# Changing a nanobody against ZapA

The target was cell division protein ZapA from Poribacteria bacterium.

Target sequence: MDKKSIKVEIYGAQYTLRASDEDEMKVRKVAQLVDRIMKEIKSRTGYDSPANLAILAALNIADQLYDSQEQFEKIARRLIDNLDRVLTTTS

Starting nanobody, numbered sequentially along the chain: DVQLQASGGGSVQAGGSLRLSCVASQNIYRFLSLGWYRQVPGSQRERVALIGIGKITYAGSVEGRFTISRDNAKNSIYLQMNNLKPEDSAVYYCRALDLGIYWGQGTQVTVSS

This is the structural model for those sequences.
Amino acid sequence: MDKKSIKVEIYGAQYTLRASDEDEMKVRKVAQLVDRIMKEIKSRTGYDSPANLAILAALNIADQLYDSQEQFEKIARRLIDNLDRVLTTTS
Amino acid sequence: DVQLQASGGGSVQAGGSLRLSCVASQNIYRFLSLGWYRQVPGSQRERVALIGIGKITYAGSVEGRFTISRDNAKNSIYLQMNNLKPEDSAVYYCRALDLGIYWGQGTQVTVSS
Repeated sequence: MDKKSIKVEIYGAQYTLRASDEDEMKVRKVAQLVDRIMKEIKSRTGYDSPANLAILAALNIADQLYDSQEQFEKIARRLIDNLDRVLTTTS
Repeated sequence: DVQLQASGGGSVQAGGSLRLSCVASQNIYRFLSLGWYRQVPGSQRERVALIGIGKITYAGSVEGRFTISRDNAKNSIYLQMNNLKPEDSAVYYCRALDLGIYWGQGTQVTVSS
């Protein structure tokens, strides 16, 4: 059996992910990273929506992942377009 | 709208140092990332140094020679560039990210052999 269900907690919510035994530790580490980033963004910005915090965490990770601004902007446009409009009233 | 004003570029001999400054028109504490990028003609803007959430990232070619820093009280970020090489010659841009992407005007760095 190559894949199993792995439960992780991110910003107070549980998610079930499918991963191989080889990948289990990586999946848990990535979940911990996302959780930590979301909590820090909440602390800095006061944004309350977990969905919007997740999108902002994804922006932060993508920004560090891509060396080229062009590559980053392709992902960033999609992520920013998905933000809840309520963020404009809480920032 | 966020405005960024970059300064500190110039001409130096190889081995020299420069310090770039970037002043923001708004509080910089709330940005997801603050960084410096550089561009040579015909290429894309490439990340040089980035202060992200919980991590500072440098391009491999500048690690150990360049240091990014921030001063929230002055709404400023800095790039200290030591042991400069001709390959570091470029237009340098500061950039901030939150709900948008904001760029400063470029500042030219020229390093001669």

Every structure and binding outcome here is a prediction from a modelled interface, not a measurement.

## Trial 1: Gly54Leu/Leu97Ala/Asp98Lys/Gly100Ala

In silico, this variant's affinity was about on par with the running best, our starting design, which we kept. In the binder's CDR2 loop, Leu54 reached target Leu33 and Ile37, where glycine had made no lasting contact. In CDR3, Ala97 gave up leucine's contacts with target Asp63 and Phe72, Lys98 found target Thr45, and Ala100 stayed unengaged. Gains and losses may have cancelled.

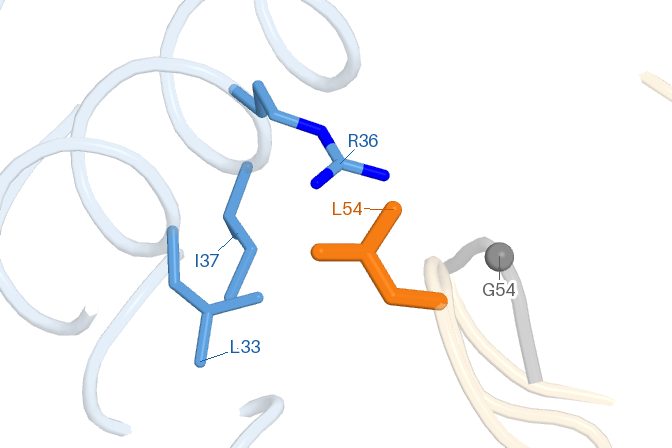
Gly54Leu near target Leu33, Arg36 and Ile37, with the old side chain gray, the new one orange and target residues blue. Each close-up shows one of several predicted models, with close polar atoms joined by dashes; a bond that most other predictions lack is treated as absent in the text.

## Trial 2: Leu50Tyr/Ile53Val/Lys55His/Ile101Arg

These changes were predicted to loosen the binder's hold on the target. The variant could not be placed reliably, so we can only consider what it disturbed. In CDR2, Leu50 had rested against target Asp63 and Gln64, Lys55 against Gln64, and Ile53 against Ile37, Glu40, Ile41 and Asn60. A shorter valine may have filled that last site less well. In CDR3, Ile101 had touched target Glu73.

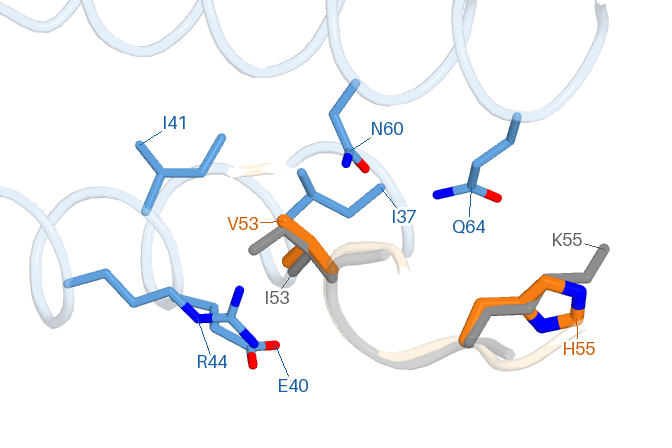
Ile53Val and Lys55His with target Ile37, Glu40, Ile41, Asn60 and Gln64.

## Trial 3: Tyr29Lys/Gly52Asn/Gly54Tyr/Leu97Ile

With these changes, the binder's predicted engagement was enhanced, and the variant became the running best. Look at the two CDR2 glycines, which had offered the target little. Asn52 now hydrogen-bonded to target Asn60 and Gln64, amide meeting amide, while Tyr54 spread its ring across Leu33, Ile37, Ile61 and Gln64. Binder Lys55 and Thr57 also gained hydrogen bonds to that glutamine.

There were losses too. Lys29 in CDR1 only grazed target Arg44, where tyrosine had rested, and Ile97 kept target Phe72 but not Asp63. The richer CDR2 surface probably outweighed these, though no change was tested alone.

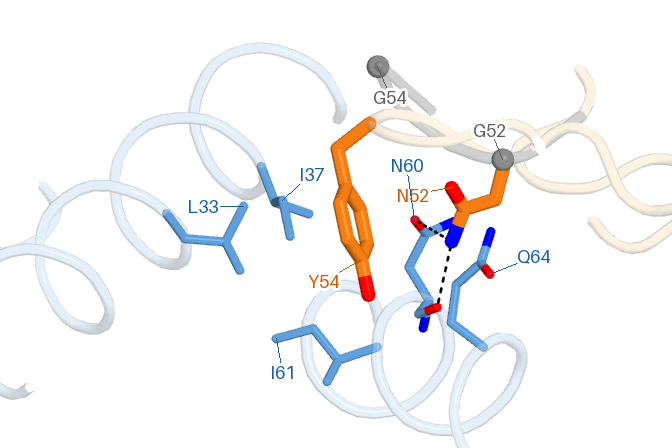
Gly54Tyr and Gly52Asn with target Leu33, Ile37, Asn60, Ile61 and Gln64.

## Trial 4: Leu32Arg/Asn52Met

In silico, this pair lowered affinity sharply, leaving no dependable model of the complex. Leu32 in CDR1 had nestled against target Ile41, Arg44 and Leu56. Arginine would bring a positive charge to a largely greasy site already bordered by one. Methionine, meanwhile, could not reproduce the side-chain hydrogen bonds of Asn52. Either could have been responsible.

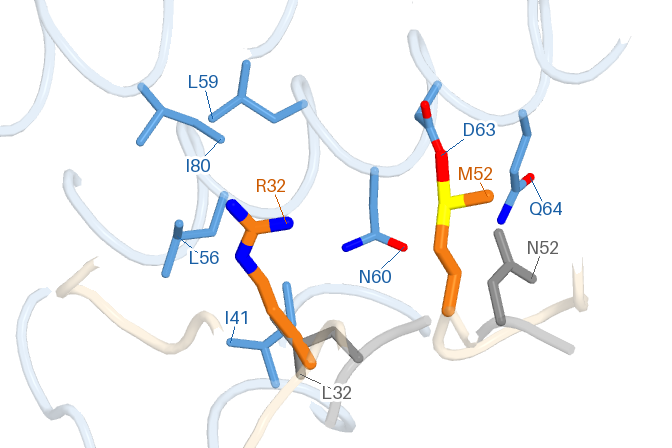
Leu32Arg and Asn52Met with target Ile41, Leu56, Asn60 and Gln64.

## Trial 5: Phe31Leu/Leu32Ile/Ile53Thr/Tyr54Arg

This variant's computed affinity fell far below the running best. In CDR1, position 31 lost its backbone hydrogen bond to target Arg44, and Ile32 kept only Ile41 and Leu56. Thr53 still hydrogen-bonded to target Asn60 but let go of Ile37 and Ile41, and Arg54 retained just Ile37. Polar replacements in CDR2 seemed poorly suited to covering this hydrophobic patch.

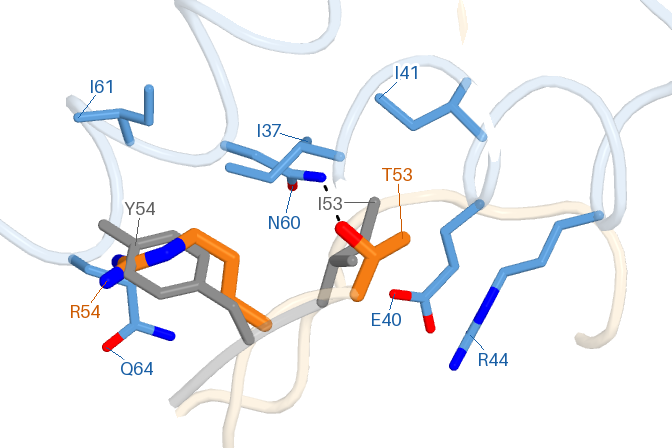
Ile53Thr and Tyr54Arg with target Ile37, Glu40, Ile41, Asn60 and Ile61.

## Trial 6: Asn52Gly/Ile97Ala

This pair left the modelled hold much looser, and the binder's position was uncertain. Both changes took atoms away: the amide that had bonded to target Asn60 and Gln64, and most of the side chain that had met target Phe72. Weakening two separate sites together may have been too much.

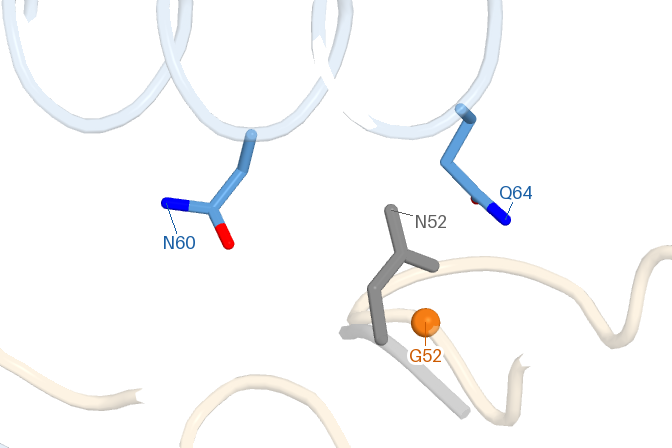
Asn52Gly beside target Asn60 and Gln64.

## Trial 7: Asn52Tyr/Ile97Leu/Leu99Ile/Ile101Leu

With these changes, predicted engagement was severely impaired, and no trustworthy binding arrangement emerged. The CDR3 swaps preserved hydrophobicity but shifted the branching of side chains that had touched target Phe72, Tyr47, Leu56 and Ile80. The larger chemical departure was Tyr52, whose ring may not have fitted where asparagine had.

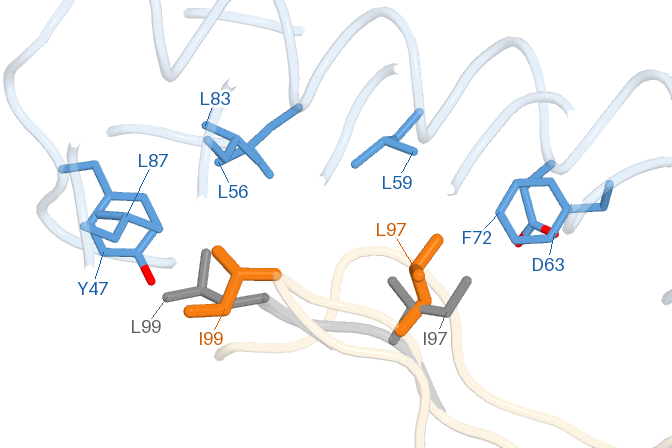
Leu99Ile and Ile97Leu with target Tyr47, Leu56, Leu59 and Phe72.

## Trial 8: Leu50Val/Gly100Tyr

In silico, this pair cut affinity substantially. Valine, one carbon shorter than leucine, scarcely reached target Asp63 and Gln64. Tyr100 merely brushed target Arg85, as glycine had brushed Ile80. Reach at position 50 may matter, although the added bulk in CDR3 could also have hurt.

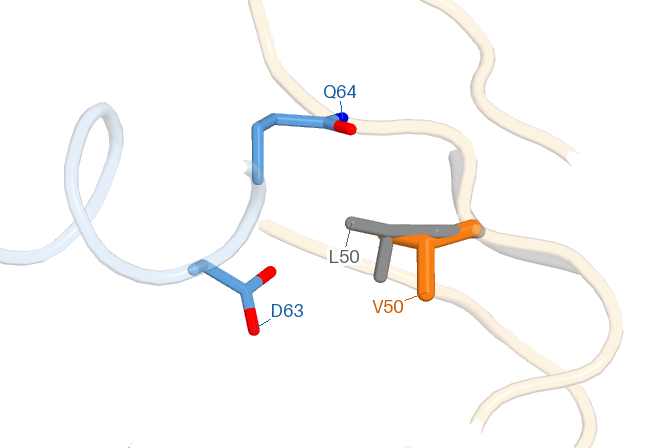
Leu50Val beside target Asp63 and Gln64.

## Trial 9: Leu32Phe/Arg95Asn

The predicted affinity of this variant declined steeply, and its placement was unreliable. Arg95 in CDR3 had formed a salt bridge with target Asp63, which a short, neutral asparagine could not replace. Phe32 stayed hydrophobic, but its rigid ring may have crowded leucine's site by target Ile41 and Leu56.

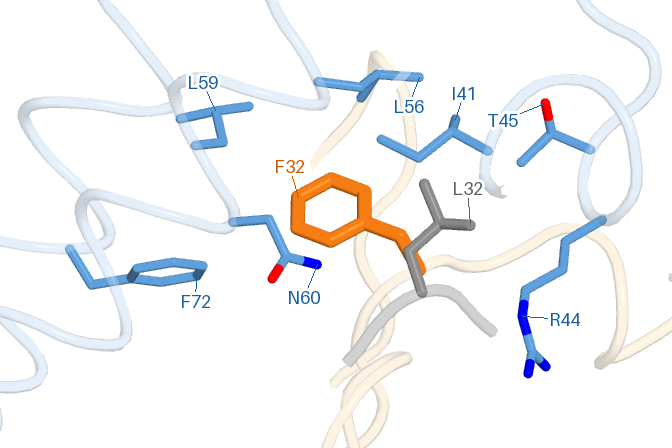
Leu32Phe among target Ile41, Arg44, Leu56 and Asn60.

## Trial 10: Asp98Leu/Leu99Gly

These CDR3 changes tightened the predicted hold and were carried into the new running best. Here the contacts explain little. Leu98 only skimmed target Leu56, as aspartate had, and Gly99 surrendered leucine's contacts with target Tyr47 and Leu56. Binder Arg95 did regain a hydrogen bond to target Gln69. Perhaps removing a charge or freeing the backbone let the loop settle.

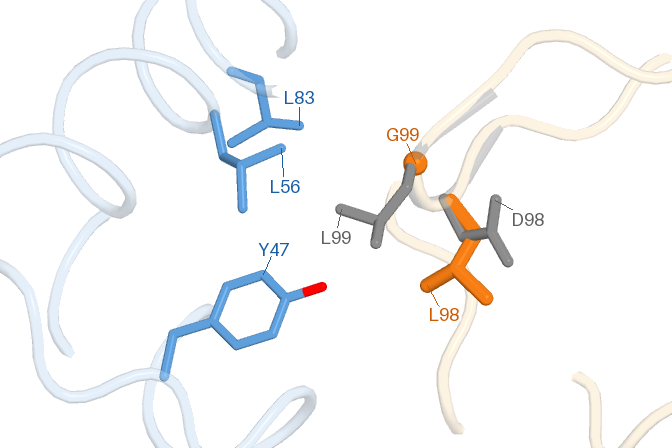
Leu99Gly and Asp98Leu near target Tyr47, Leu56 and Leu83.

## Trial 11: Asn52Gly/Thr57Ser

With this pair, the binder's computed engagement was impaired. Ser57 kept a hydroxyl and, with it, threonine's hydrogen bond to target Gln64. Gly52, however, lost the bonds to target Asn60 and Gln64 and hardly met either residue. The missing asparagine was therefore the likelier cause.

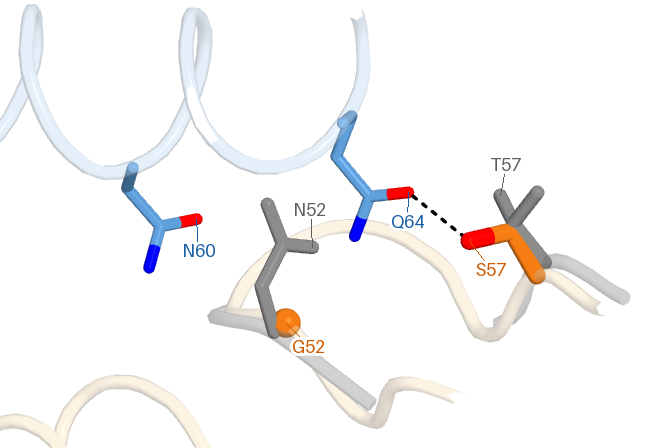
Asn52Gly and Thr57Ser with target Asn60 and Gln64.

## Trial 12: Asn52Tyr/Lys55Tyr/Ile97Ala/Gly99Leu

In silico, these changes greatly lowered affinity, without yielding a credible bound arrangement. Two aromatic rings replaced residues that had both engaged target Gln64, possibly crowding it. Ala97 also shortened the side chain facing target Phe72, and Leu99 restored bulk to CDR3. We could not separate these effects.

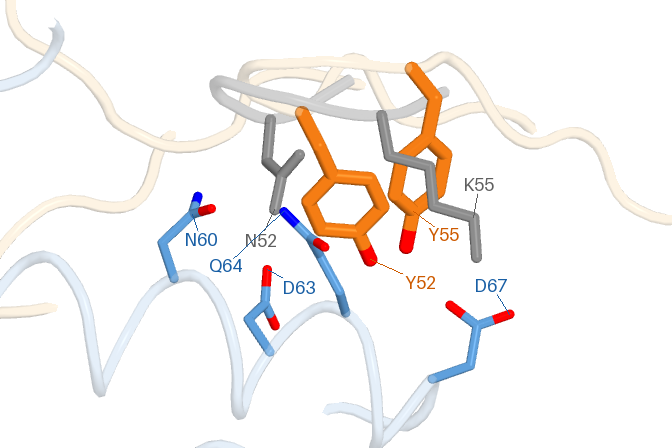
Asn52Tyr and Lys55Tyr with target Asn60, Asp63, Gln64 and Asp67.

## Trial 13: Asn52Leu/Arg95Tyr

This variant's modelled affinity dropped far below the running best. Leu52, similar in size to asparagine, still lay against target Asn60 and Gln64 but made no hydrogen bonds. Tyr95 traded the salt bridge with target Asp63 for a hydrogen bond and lost Gln69. Binder Leu50 and Lys55 also lost contacts with target Gln64. Filling these sites was apparently not enough without matching their polarity and charge.

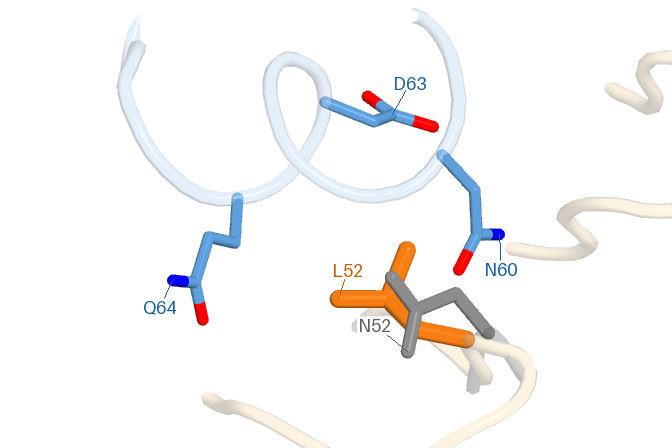
Asn52Leu with target Asn60, Asp63 and Gln64.

## Trial 14: Asn52Ser/Thr57Arg/Leu98Gln/Gly99Asn

These changes were expected to leave the hold looser. Ser52 hydrogen-bonded to target Gln64 but no longer to Asn60, and Arg57 bonded to the backbone of that glutamine. Gln98 remained marginal, while Asn99 picked up target Leu87. One reading is that serine was too short to bridge both target amides.

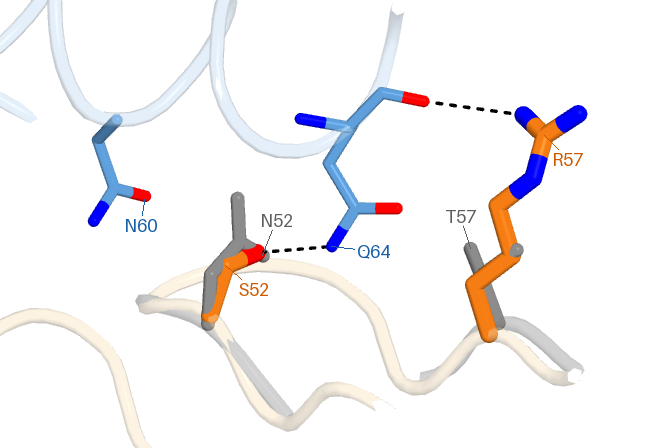
Asn52Ser and Thr57Arg with target Asn60 and Gln64.

## Trial 15: Phe31Trp/Leu32Phe/Ser33Glu/Ile53Arg

With these changes, predicted engagement was heavily impaired, and the binder found no convincing position. The CDR1 side chains grew larger, and Glu33 put a negative charge where serine had hydrogen-bonded to the acidic target Asp63. Arg53 brought a charge toward target Ile37 and Ile41. Crowding and mismatched charge were both plausible causes.

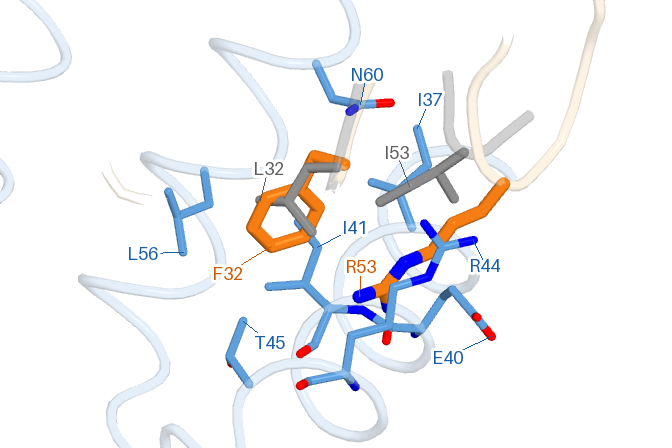
Leu32Phe and Ile53Arg, laid onto the earlier design's pose, with target Ile37, Ile41, Arg44 and Leu56.

## Trial 16: Phe31Tyr/Leu50Tyr/Ile53Lys/Ile101Asn

In silico, this set weakened binding drastically, and the resulting geometry was doubtful. Lys53 and Asn101 replaced isoleucines that had covered hydrophobic target residues, Ile37 and Ile41 for the first and Ile80 for the second. Tyr50 added bulk by target Asp63 and Gln64, and Tyr31 added a hydroxyl to CDR1. Losing nonpolar contact may have contributed.

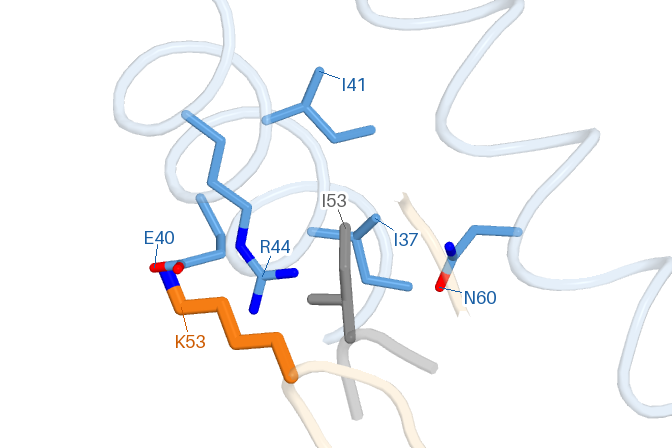
Ile53Lys, laid onto the earlier design's pose, with target Ile37, Glu40, Ile41 and Asn60.

## Trial 17: Phe31Leu/Gly100Asp

This variant's computed affinity improved, making it the running best. Leu31 kept the hydrogen bond to target Arg44, which came from the backbone and needed no aromatic ring. Asp100 formed a salt bridge with target Arg77, where glycine had only skirted Ile80. That charge pair was the more visible explanation, though the two changes were not separated.

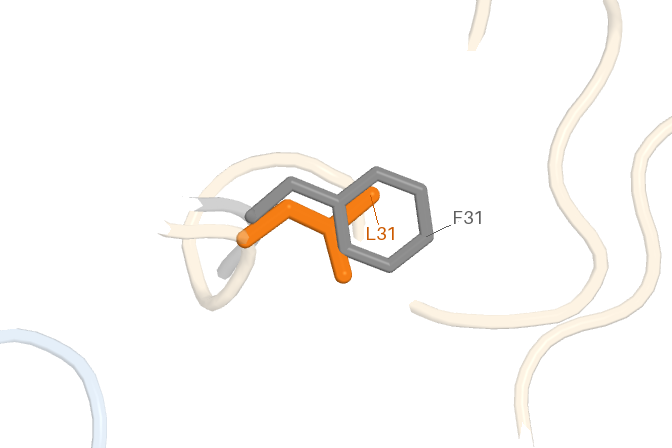
Phe31Leu, with no target residue close enough to be drawn.

## Trial 18: Tyr54Gly/Gly99Pro

This pair left the predicted hold far looser. Gly54 abandoned target Leu33, Ile37, Ile61 and Gln64, and nearby binder Asn52 lost its hydrogen bonds to the side chains of target Asn60 and Gln64. The tyrosine may thus have steadied its neighbours too. Pro99 gained firmer contact with target Leu83, but may have stiffened CDR3 unhelpfully.

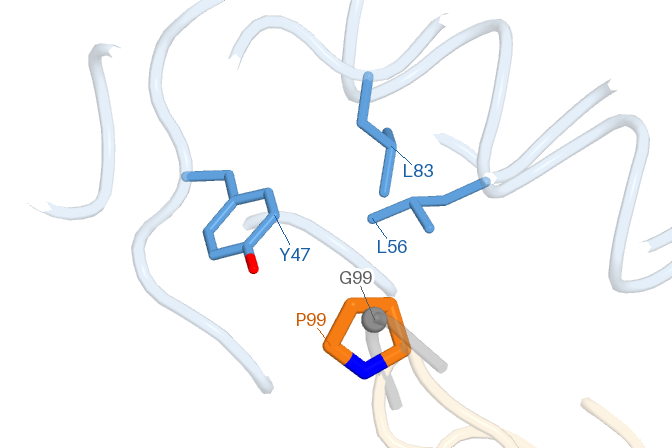
Gly99Pro near target Tyr47, Leu56 and Leu83.

## The final design

The best design came from trial 17 and carried Tyr29Lys/Phe31Leu/Gly52Asn/Gly54Tyr/Leu97Ile/Asp98Leu/Leu99Gly/Gly100Asp. Its predicted binding was far better than that of the starting nanobody, and its interface was modelled with confidence.

Final sequence: DVQLQASGGGSVQAGGSLRLSCVASQNIKRLLSLGWYRQVPGSQRERVALINIYKITYAGSVEGRFTISRDNAKNSIYLQMNNLKPEDSAVYYCRAILGDIYWGQGTQVTVSS

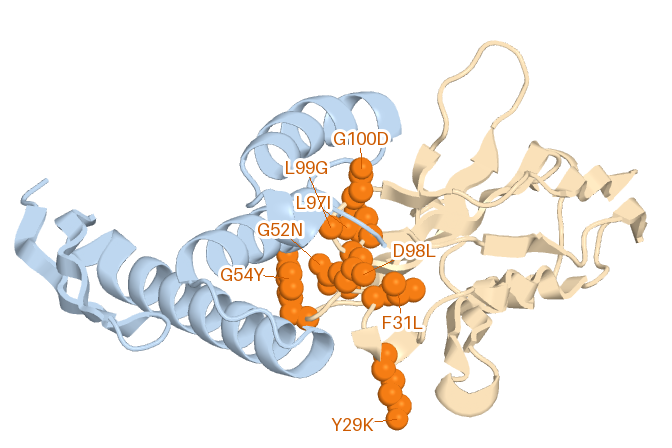
The whole final complex, with the target pale blue, the binder pale orange and side chains that differ from the start as orange spheres.

## What this target wants from a binder

Because changes always came in groups, these preferences are inferences. First, the predictions favored nonpolar cover for the target's helices: binder Leu32 against Ile41 and Leu56, Ile53 against Ile37 and Ile41, and a broad Tyr54 over Leu33, Ile37 and Ile61. In CDR3, Ile97 met target Leu59 and Phe72, and Ile101 met Ile80.

Second, they favored matched polar partners. Binder Asn52 bridged target Asn60 and Gln64, and every variant replacing it fared worse. Binder Leu50, Lys55 and Thr57 surrounded that glutamine, Ser33 and Arg95 engaged target Asp63, and Asp100 paired with target Arg77.

The binder's framework also took part, though it was never varied. Its Arg47 formed a salt bridge with target Asp67, its Gln44 bonded to target Glu70, and its Tyr37, Arg45 and Trp103 met target Gln69.

Finally, the predictions disfavored variants with charge or aromatic bulk at binder position 32, polar or shorter side chains at 53, a size change at 50, or the loss of Tyr54 or Arg95. At 99, they favored a design with glycine despite its sparse contacts, so touching more of the target was not always an advantage.